User: What is the target, and where does the binder sit on it?

Expert: The target is a bacterial DUF433 domain-containing protein, possibly just one domain of it. The site is mostly loops, with target residues D12, V13, L14, R15, K17, G22 through P26, and F47 through D49. Its helices add S28, L29, G32, Y33 and E46.

User: Here is the target sequence: MDWKIHIISTPDVLRGKPRIKGTRIPVSLVLGYLAAGKGADEIIEEFPDLTKEQITACLSYARELSEFEVAAI

And the starting design, an 84-residue minibinder: SRKEEKKKFIKKAVEAGISPSEAKAMYSISKRSKKGGKAFYKAVMSGESKDAILEEYDKLALELFSSPEEIDEAWFEAAEEENQ

Structure prediction before any mutation:
Amino acid sequence: MDWKIHIISTPDVLRGKPRIKGTRIPVSLVLGYLAAGKGADEIIEEFPDLTKEQITACLSYARELSEFEVAAI
Amino acid sequence: SRKEEKKKFIKKAVEAGISPSEAKAMYSISKRSKKGGKAFYKAVMSGESKDAILEEYDKLALELFSSPEEIDEAWFEAAEEENQ
């Protein structure tokens, strides 16, 4: 999954937080629902414009981040 | 009334291409600022394009939030209002 087709970050929007393209929905909001045990269908009930691809893209983004070590320690 | 104002706002935002859930959250967040919230509200109610409405929201969010954590808290709070 190439999350870059669904997710963007720019310095002047959401203070640089990653968001779903065409929206102001933060990726962290989607990840927060998943961490609370909600599935993709439950998230789409709250945000009907989201697709399973966009939700999967949020997970792919988080997975890619987790592959980087925290160099700023 | 306040309820009818919110319904009209959401209808106009959805017509511009903003999802109902996003519109509800943005409405709730916009109430945190009198001046910035008014400008954002006017953009939606005037029937501006999606891009113009989002630009006004970005200005409002820059005014309201000093940190990424404040953005998360606001979005979760707005979503919780919809579930109660």

What do the answers rest on?

Expert: Structures and outcomes alike are computed, with no assay behind them. Each step mutates the binder and is compared with the parent, the best design so far.

User: What's the verdict on D72->N?

Expert: Neutral, with predicted binding about unchanged. Binder D72, in helix 5, forms a salt bridge with target K17 and a hydrogen bond to S28. Asparagine gives up the bridge but rests against S28 and hydrogen-bonds to the L29 backbone, which may compensate. Binder D58 and F76 also lose their packing on target R24 and G32, respectively. The parent keeps D72.

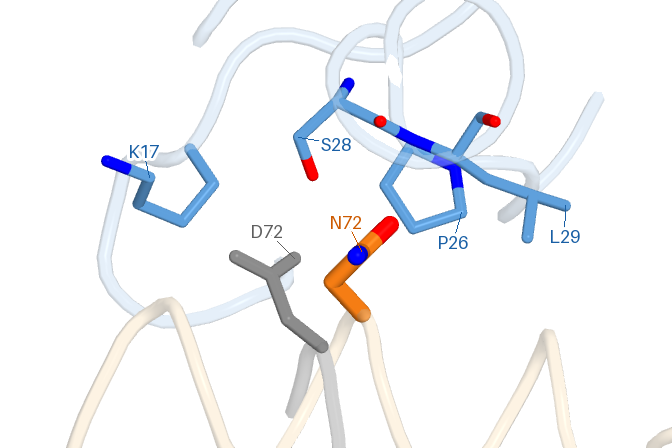
D72->N beside target K17, S28 and L29, with the old side chain gray, the new one orange and target residues blue. These views use one predicted model apiece and draw its polar contacts as dashes; the description keeps to bonds found in a majority of the models.

User: How would binding to the target shift if the binder took on S21->D?

Expert: It would likely weaken. Binder S21, in helix 2, hydrogen-bonds to the backbone of target E46 and lies against F47. The variant cannot be placed reliably. Aspartate can't donate a hydrogen bond as the hydroxyl can, and its charge may be unwelcome near target E46 and D49. Serine stays.

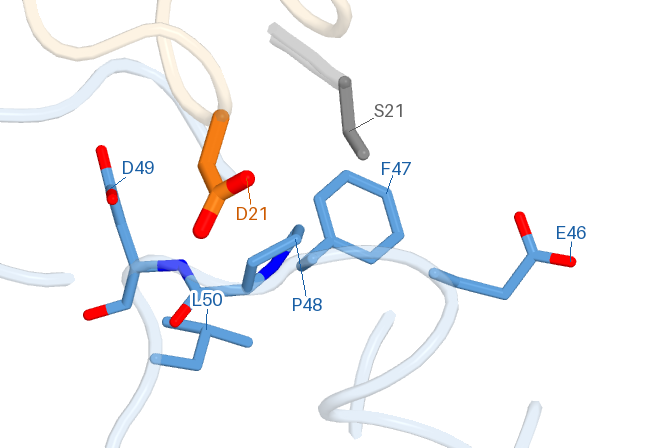
S21->D, laid onto the parent's pose, near target E46, F47 and D49.

User: Would Y57->F tighten or loosen the grip on the target?

Expert: Tighten it, by prediction, so this becomes the parent. Both rings sit against target R24 from binder helix 4, so the contacts don't explain the gain. Perhaps the hydroxyl is costly to bury, while the ring alone suits arginine's long side chain.

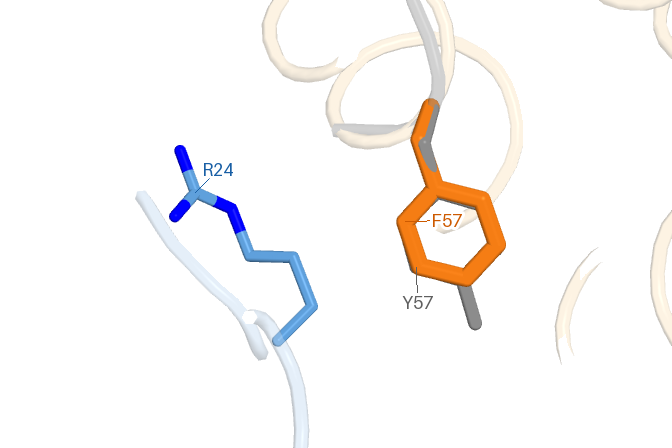
Y57->F next to target R24.

User: What's the verdict on E22->R?

Expert: Unfavourable, with much weaker predicted binding. Binder E22, in helix 2, nestles against target T23 and I25 and hydrogen-bonds to the R24 backbone. With arginine, no dependable pose emerges. It probably can't take over glutamate's role as a hydrogen-bond acceptor, and it brings positive charge close to target R24. The parent is unchanged.

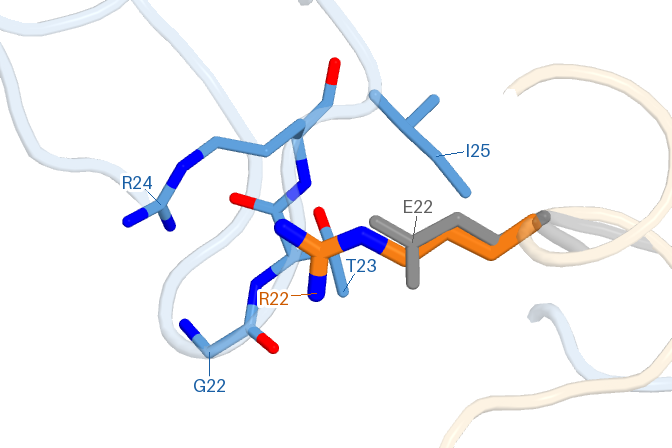
E22->R, overlaid on the parent's pose, with target T23, R24 and I25.

User: How would binding shift with D58->F?

Expert: It would likely weaken sharply. From helix 4, binder D58 touches target V13 and R24 and forms a salt bridge with that arginine. The variant's placement is uncertain, but a bulky, uncharged ring would remove the bridge and might crowd the spot. D58 stays.

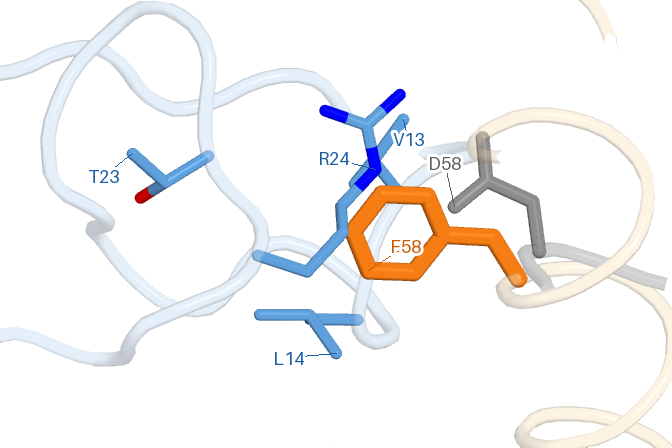
D58->F, set on the parent's pose, beside target V13 and R24.

User: Would L62->P/W75->F tighten or loosen the grip?

Expert: Loosen it, the prediction says, and the pair is dropped. Binder L62, in helix 4, hydrogen-bonds through its backbone to target R15, while W75, in helix 5, spreads across target R24, I25, P26 and L29. The variant has no reliable pose. Proline could distort the helix and phenylalanine would cover less surface, but their effects can't be separated.

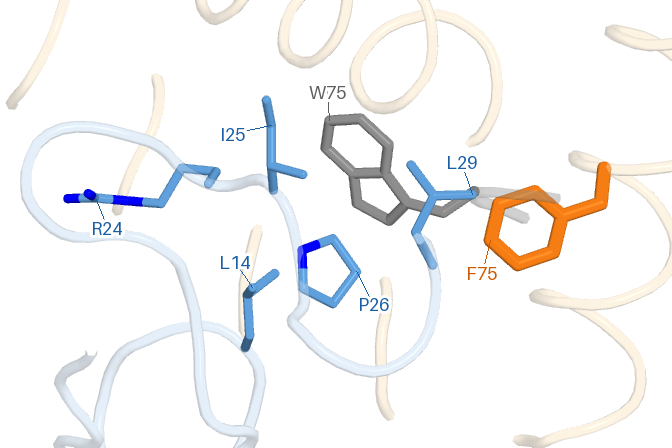
W75->F, laid onto the parent's pose, facing target R24, I25, P26 and L29.

User: What's the verdict on F65->D?

Expert: Unfavourable: predicted binding falls steeply, and the binder can't be placed with confidence. Binder F65 sits in the loop between helices 4 and 5, its backbone hydrogen-bonded to target R15. Aspartate has the same backbone, so that contact doesn't explain the loss. The ring may help hold the loop in shape, and it stays.

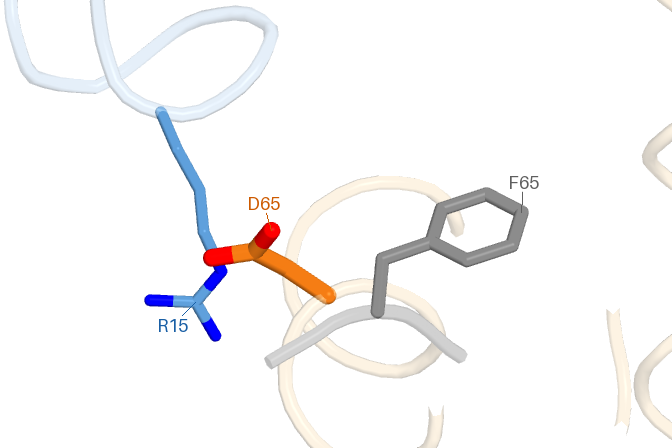
F65->D, overlaid on the parent's pose, near target R15.

User: How would binding shift if the binder took on L62->I/A79->G?

Expert: It would likely weaken a great deal. In the parent, binder L62 makes its backbone bond to target R15, and A79, in helix 5, touches target F47. No trustworthy pose remains. Isoleucine branches near the backbone, while glycine removes a methyl group and tends to destabilize helices, so either could contribute. Neither is kept.

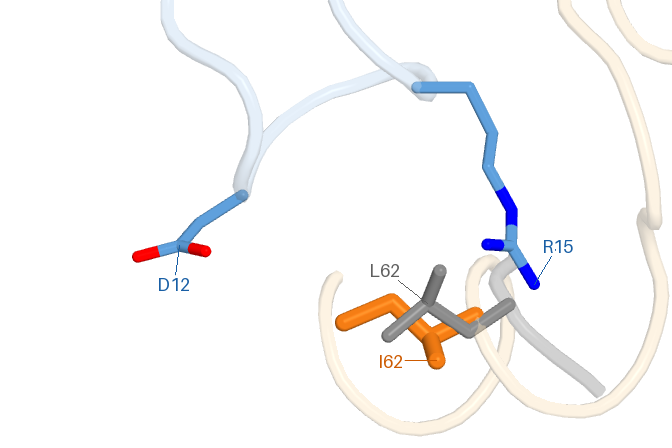
L62->I near target D12 and R15.

User: Would L62->K/E82->I tighten or loosen the grip?

Expert: Tighten it, according to the prediction, and both mutations enter the parent. Binder position 62 trades its backbone bond to target R15 for contact with target D12, where a positive charge plausibly helps, though no salt bridge appears. In helix 5, E82 has no lasting target contact, and isoleucine only grazes target E46. Removing an acid near that glutamate might also help, so neither mutation gets sole credit.

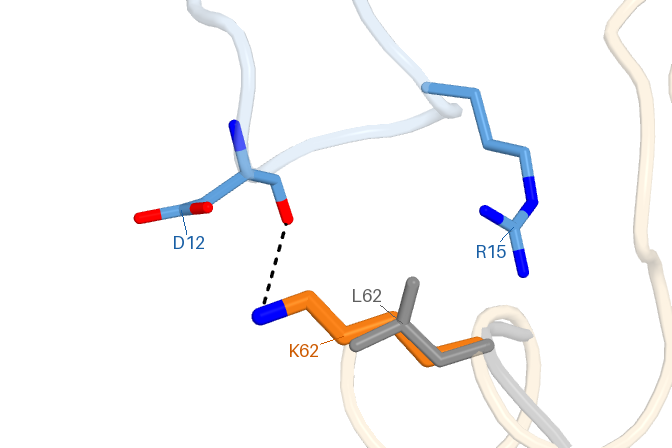
L62->K beside target D12 and R15.

User: What's the verdict on S66->T?

Expert: Neutral. Predicted binding is essentially the same. Serine and threonine alike only brush target R15 from this binder loop, so the extra methyl group seems to have little to act on. The parent keeps serine.

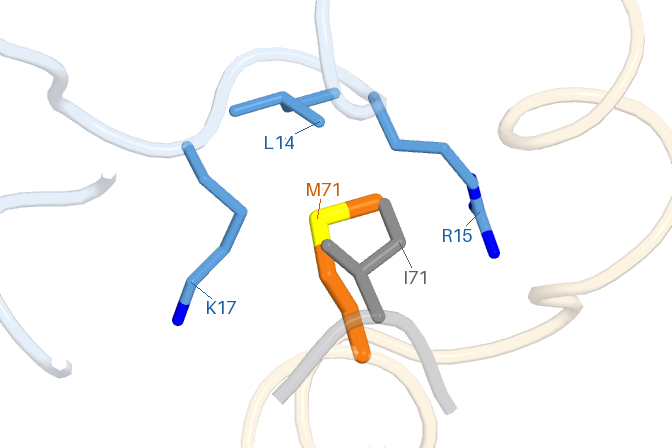
S66->T near target R15.

User: How would binding shift with I71->M?

Expert: It would likely become far weaker. Binder I71, in helix 5, fits against target L14, R15 and K17, whereas the methionine variant has no convincing pose. Both side chains are hydrophobic, which suggests that isoleucine's compact, branched shape matters here. I71 stays.

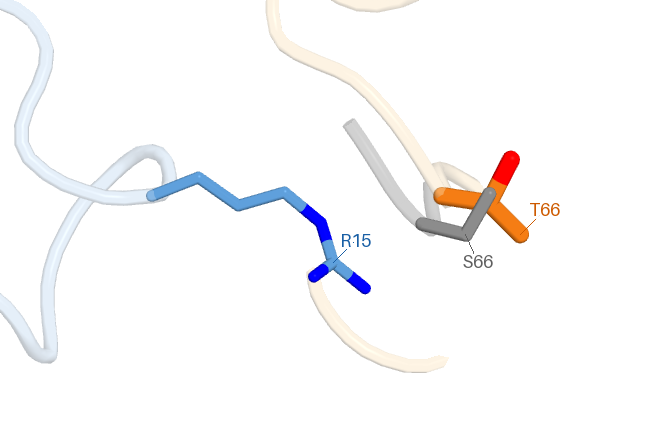
I71->M with target L14, R15 and K17.

User: Would K62->H/P68->V tighten or loosen the grip?

Expert: Loosen it severely, by prediction. Binder K62 lies against target D12, and P68, early in helix 5, against target K17. The variant's position is unresolved. Histidine is shorter than lysine and mostly uncharged, and valine lacks the rigidity that may help start the helix. Either could be responsible, and the parent stands.

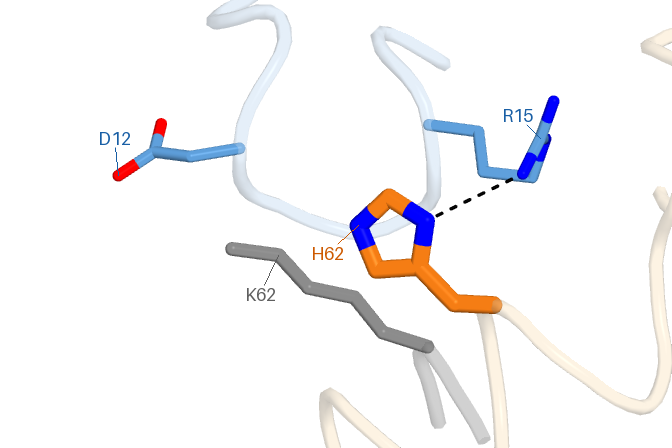
K62->H near target D12 and R15.

User: What's the verdict on I10->V/S19->G?

Expert: Favourable: predicted binding improves greatly, making this the new parent. Binder position 10, in helix 1, has no consistent target contact before or after. In the loop before helix 2, S19 touches target D49 and bonds to it through the backbone, while glycine scarcely reaches it.

Elsewhere, binder E22 gains a backbone hydrogen bond to target D49, A79 meets target L29, and W75 loses a hydrogen bond to the target R24 backbone. Glycine may let helix 2 settle better against D49, but valine could act through the binder's fold, so the gain belongs to the pair.

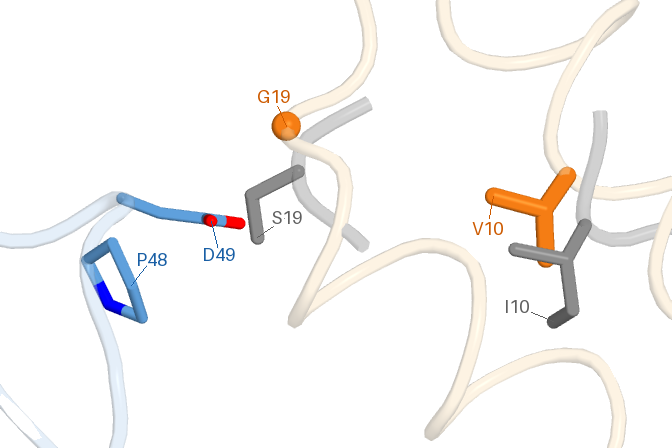
I10->V/S19->G, with target P48 and D49.

User: How would binding shift if the binder took on I71->F/W75->F?

Expert: It would likely weaken drastically, and no reliable pose is found. In the parent's helix 5, I71 contacts target L14, R15 and K17, and W75 covers target R24, I25 and P26. A ring may be too bulky at 71 and this one too small at 75. Both are rejected, though W75->F is only ever tested with another mutation, leaving its own cost unknown.

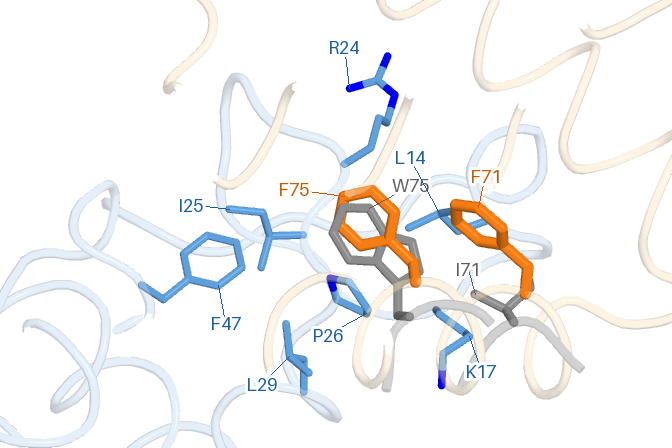
I71->F/W75->F, laid onto the parent's pose, with target L14, K17, R24, I25 and P26.

User: Would S21->N/E22->L tighten or loosen the grip?

Expert: Loosen it greatly, the prediction says. Binder S21 now touches target F47 and bonds to D49 through both backbone and side chain. Binder E22 holds target T23, I25 and the R24 backbone, and its own backbone bonds to target D49 despite their like charges. The variant can't be placed reliably. Asparagine may be too large, or leucine may miss glutamate's polar bonding. Neither carries forward.

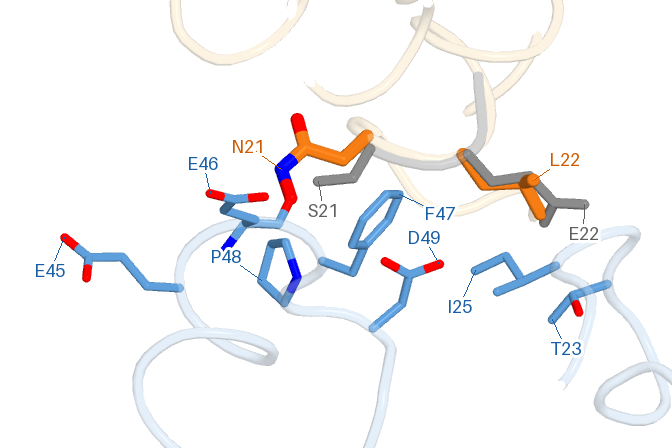
S21->N/E22->L near target T23, I25, F47 and D49.

User: What's the verdict on K62->E/F76->K?

Expert: Neutral, with little predicted change, so the parent stays. Binder position 62 leaves target D12 and regains the backbone bond to target R15. In helix 5, F76 rests on target S28, L29 and G32, whereas lysine only skims L29. The effects could offset each other, but neither the positive charge at 62 nor the ring at 76 looks indispensable.

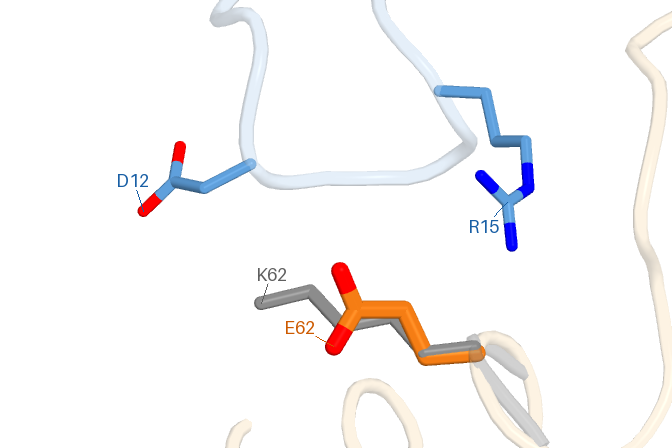
K62->E beside target D12 and R15.

User: How would binding shift with L54->F?

Expert: It would probably not shift. Binder L54, in helix 4, leans on target R24, and phenylalanine extends that contact to G22 and T23. However, binder M26 and D58 stop packing against target R24, so the larger ring seems to redistribute contact without a net benefit. Leucine stays.

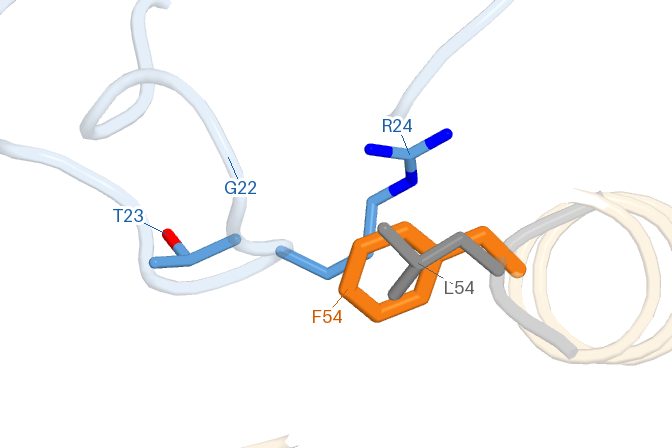
L54->F with target G22, T23 and R24.

User: Would E22->V tighten or loosen the grip?

Expert: Loosen it sharply, by prediction, with no dependable pose. Valine would remove binder E22's like charge near target D49, but it is shorter and can't accept a hydrogen bond from the target R24 backbone. Arginine and leucine can't either, which suggests that this bond and the fit against target T23 and I25 outweigh any repulsion. E22 stays.

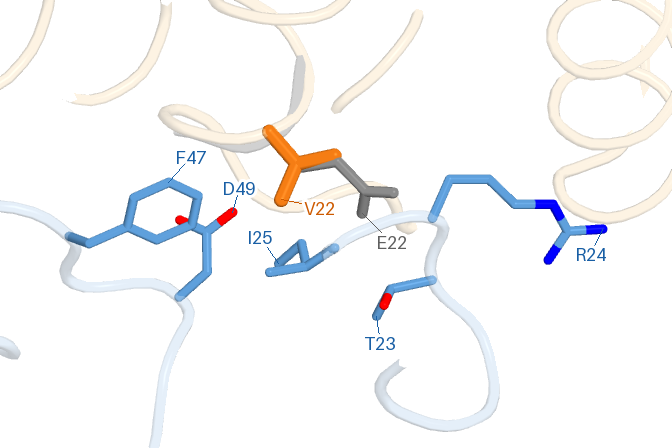
E22->V, overlaid on the parent's pose, with target T23, R24, I25 and D49.

User: Which design comes out best overall?

Expert: The one carrying I10->V/S19->G/Y57->F/L62->K/E82->I. Its interface is confidently modelled, and its predicted binding is far better than the starting design's.

Its sequence is: SRKEEKKKFVKKAVEAGIGPSEAKAMYSISKRSKKGGKAFYKAVMSGESKDAILEEFDKLAKELFSSPEEIDEAWFEAAEEINQ

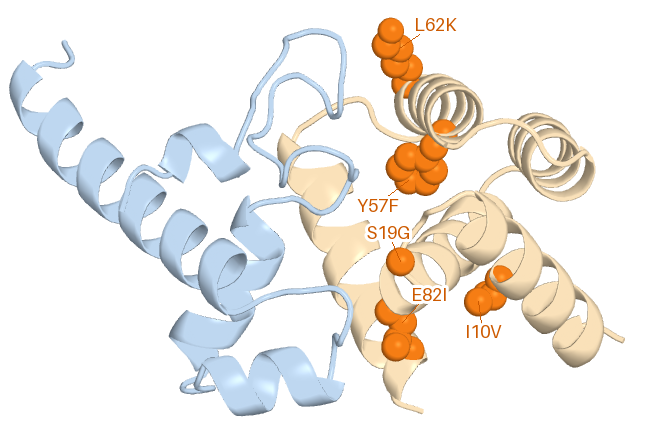
The final complex, with the target pale blue, the binder pale orange and side chains that differ from the start as orange spheres.

User: So what does this target want from a binder?

Expert: The predictions favour surrounding target R24 with hydrophobic side chains, here binder M26, L54, F57 and W75, while aspartate at 58 pairs with its charge and glutamate at 22 bonds to its backbone. They also favour a small hydroxyl at binder 21 by target F47 and D49, branched isoleucine at 71 against target L14, R15 and K17, and phenylalanine at 65 in the loop that meets target R15.

Binder V10 with G19, and K62 with I82, are favoured as pairs. Positions 54, 66 and 72 tolerate the substitutions tried without gaining, as does K62->E/F76->K.

The predictions argue against replacing binder E22, putting an acid at 21 or 65, a ring at 58, or methionine at 71. Changes to binder P68, W75 and A79 also warrant caution, though that evidence comes only from paired mutations.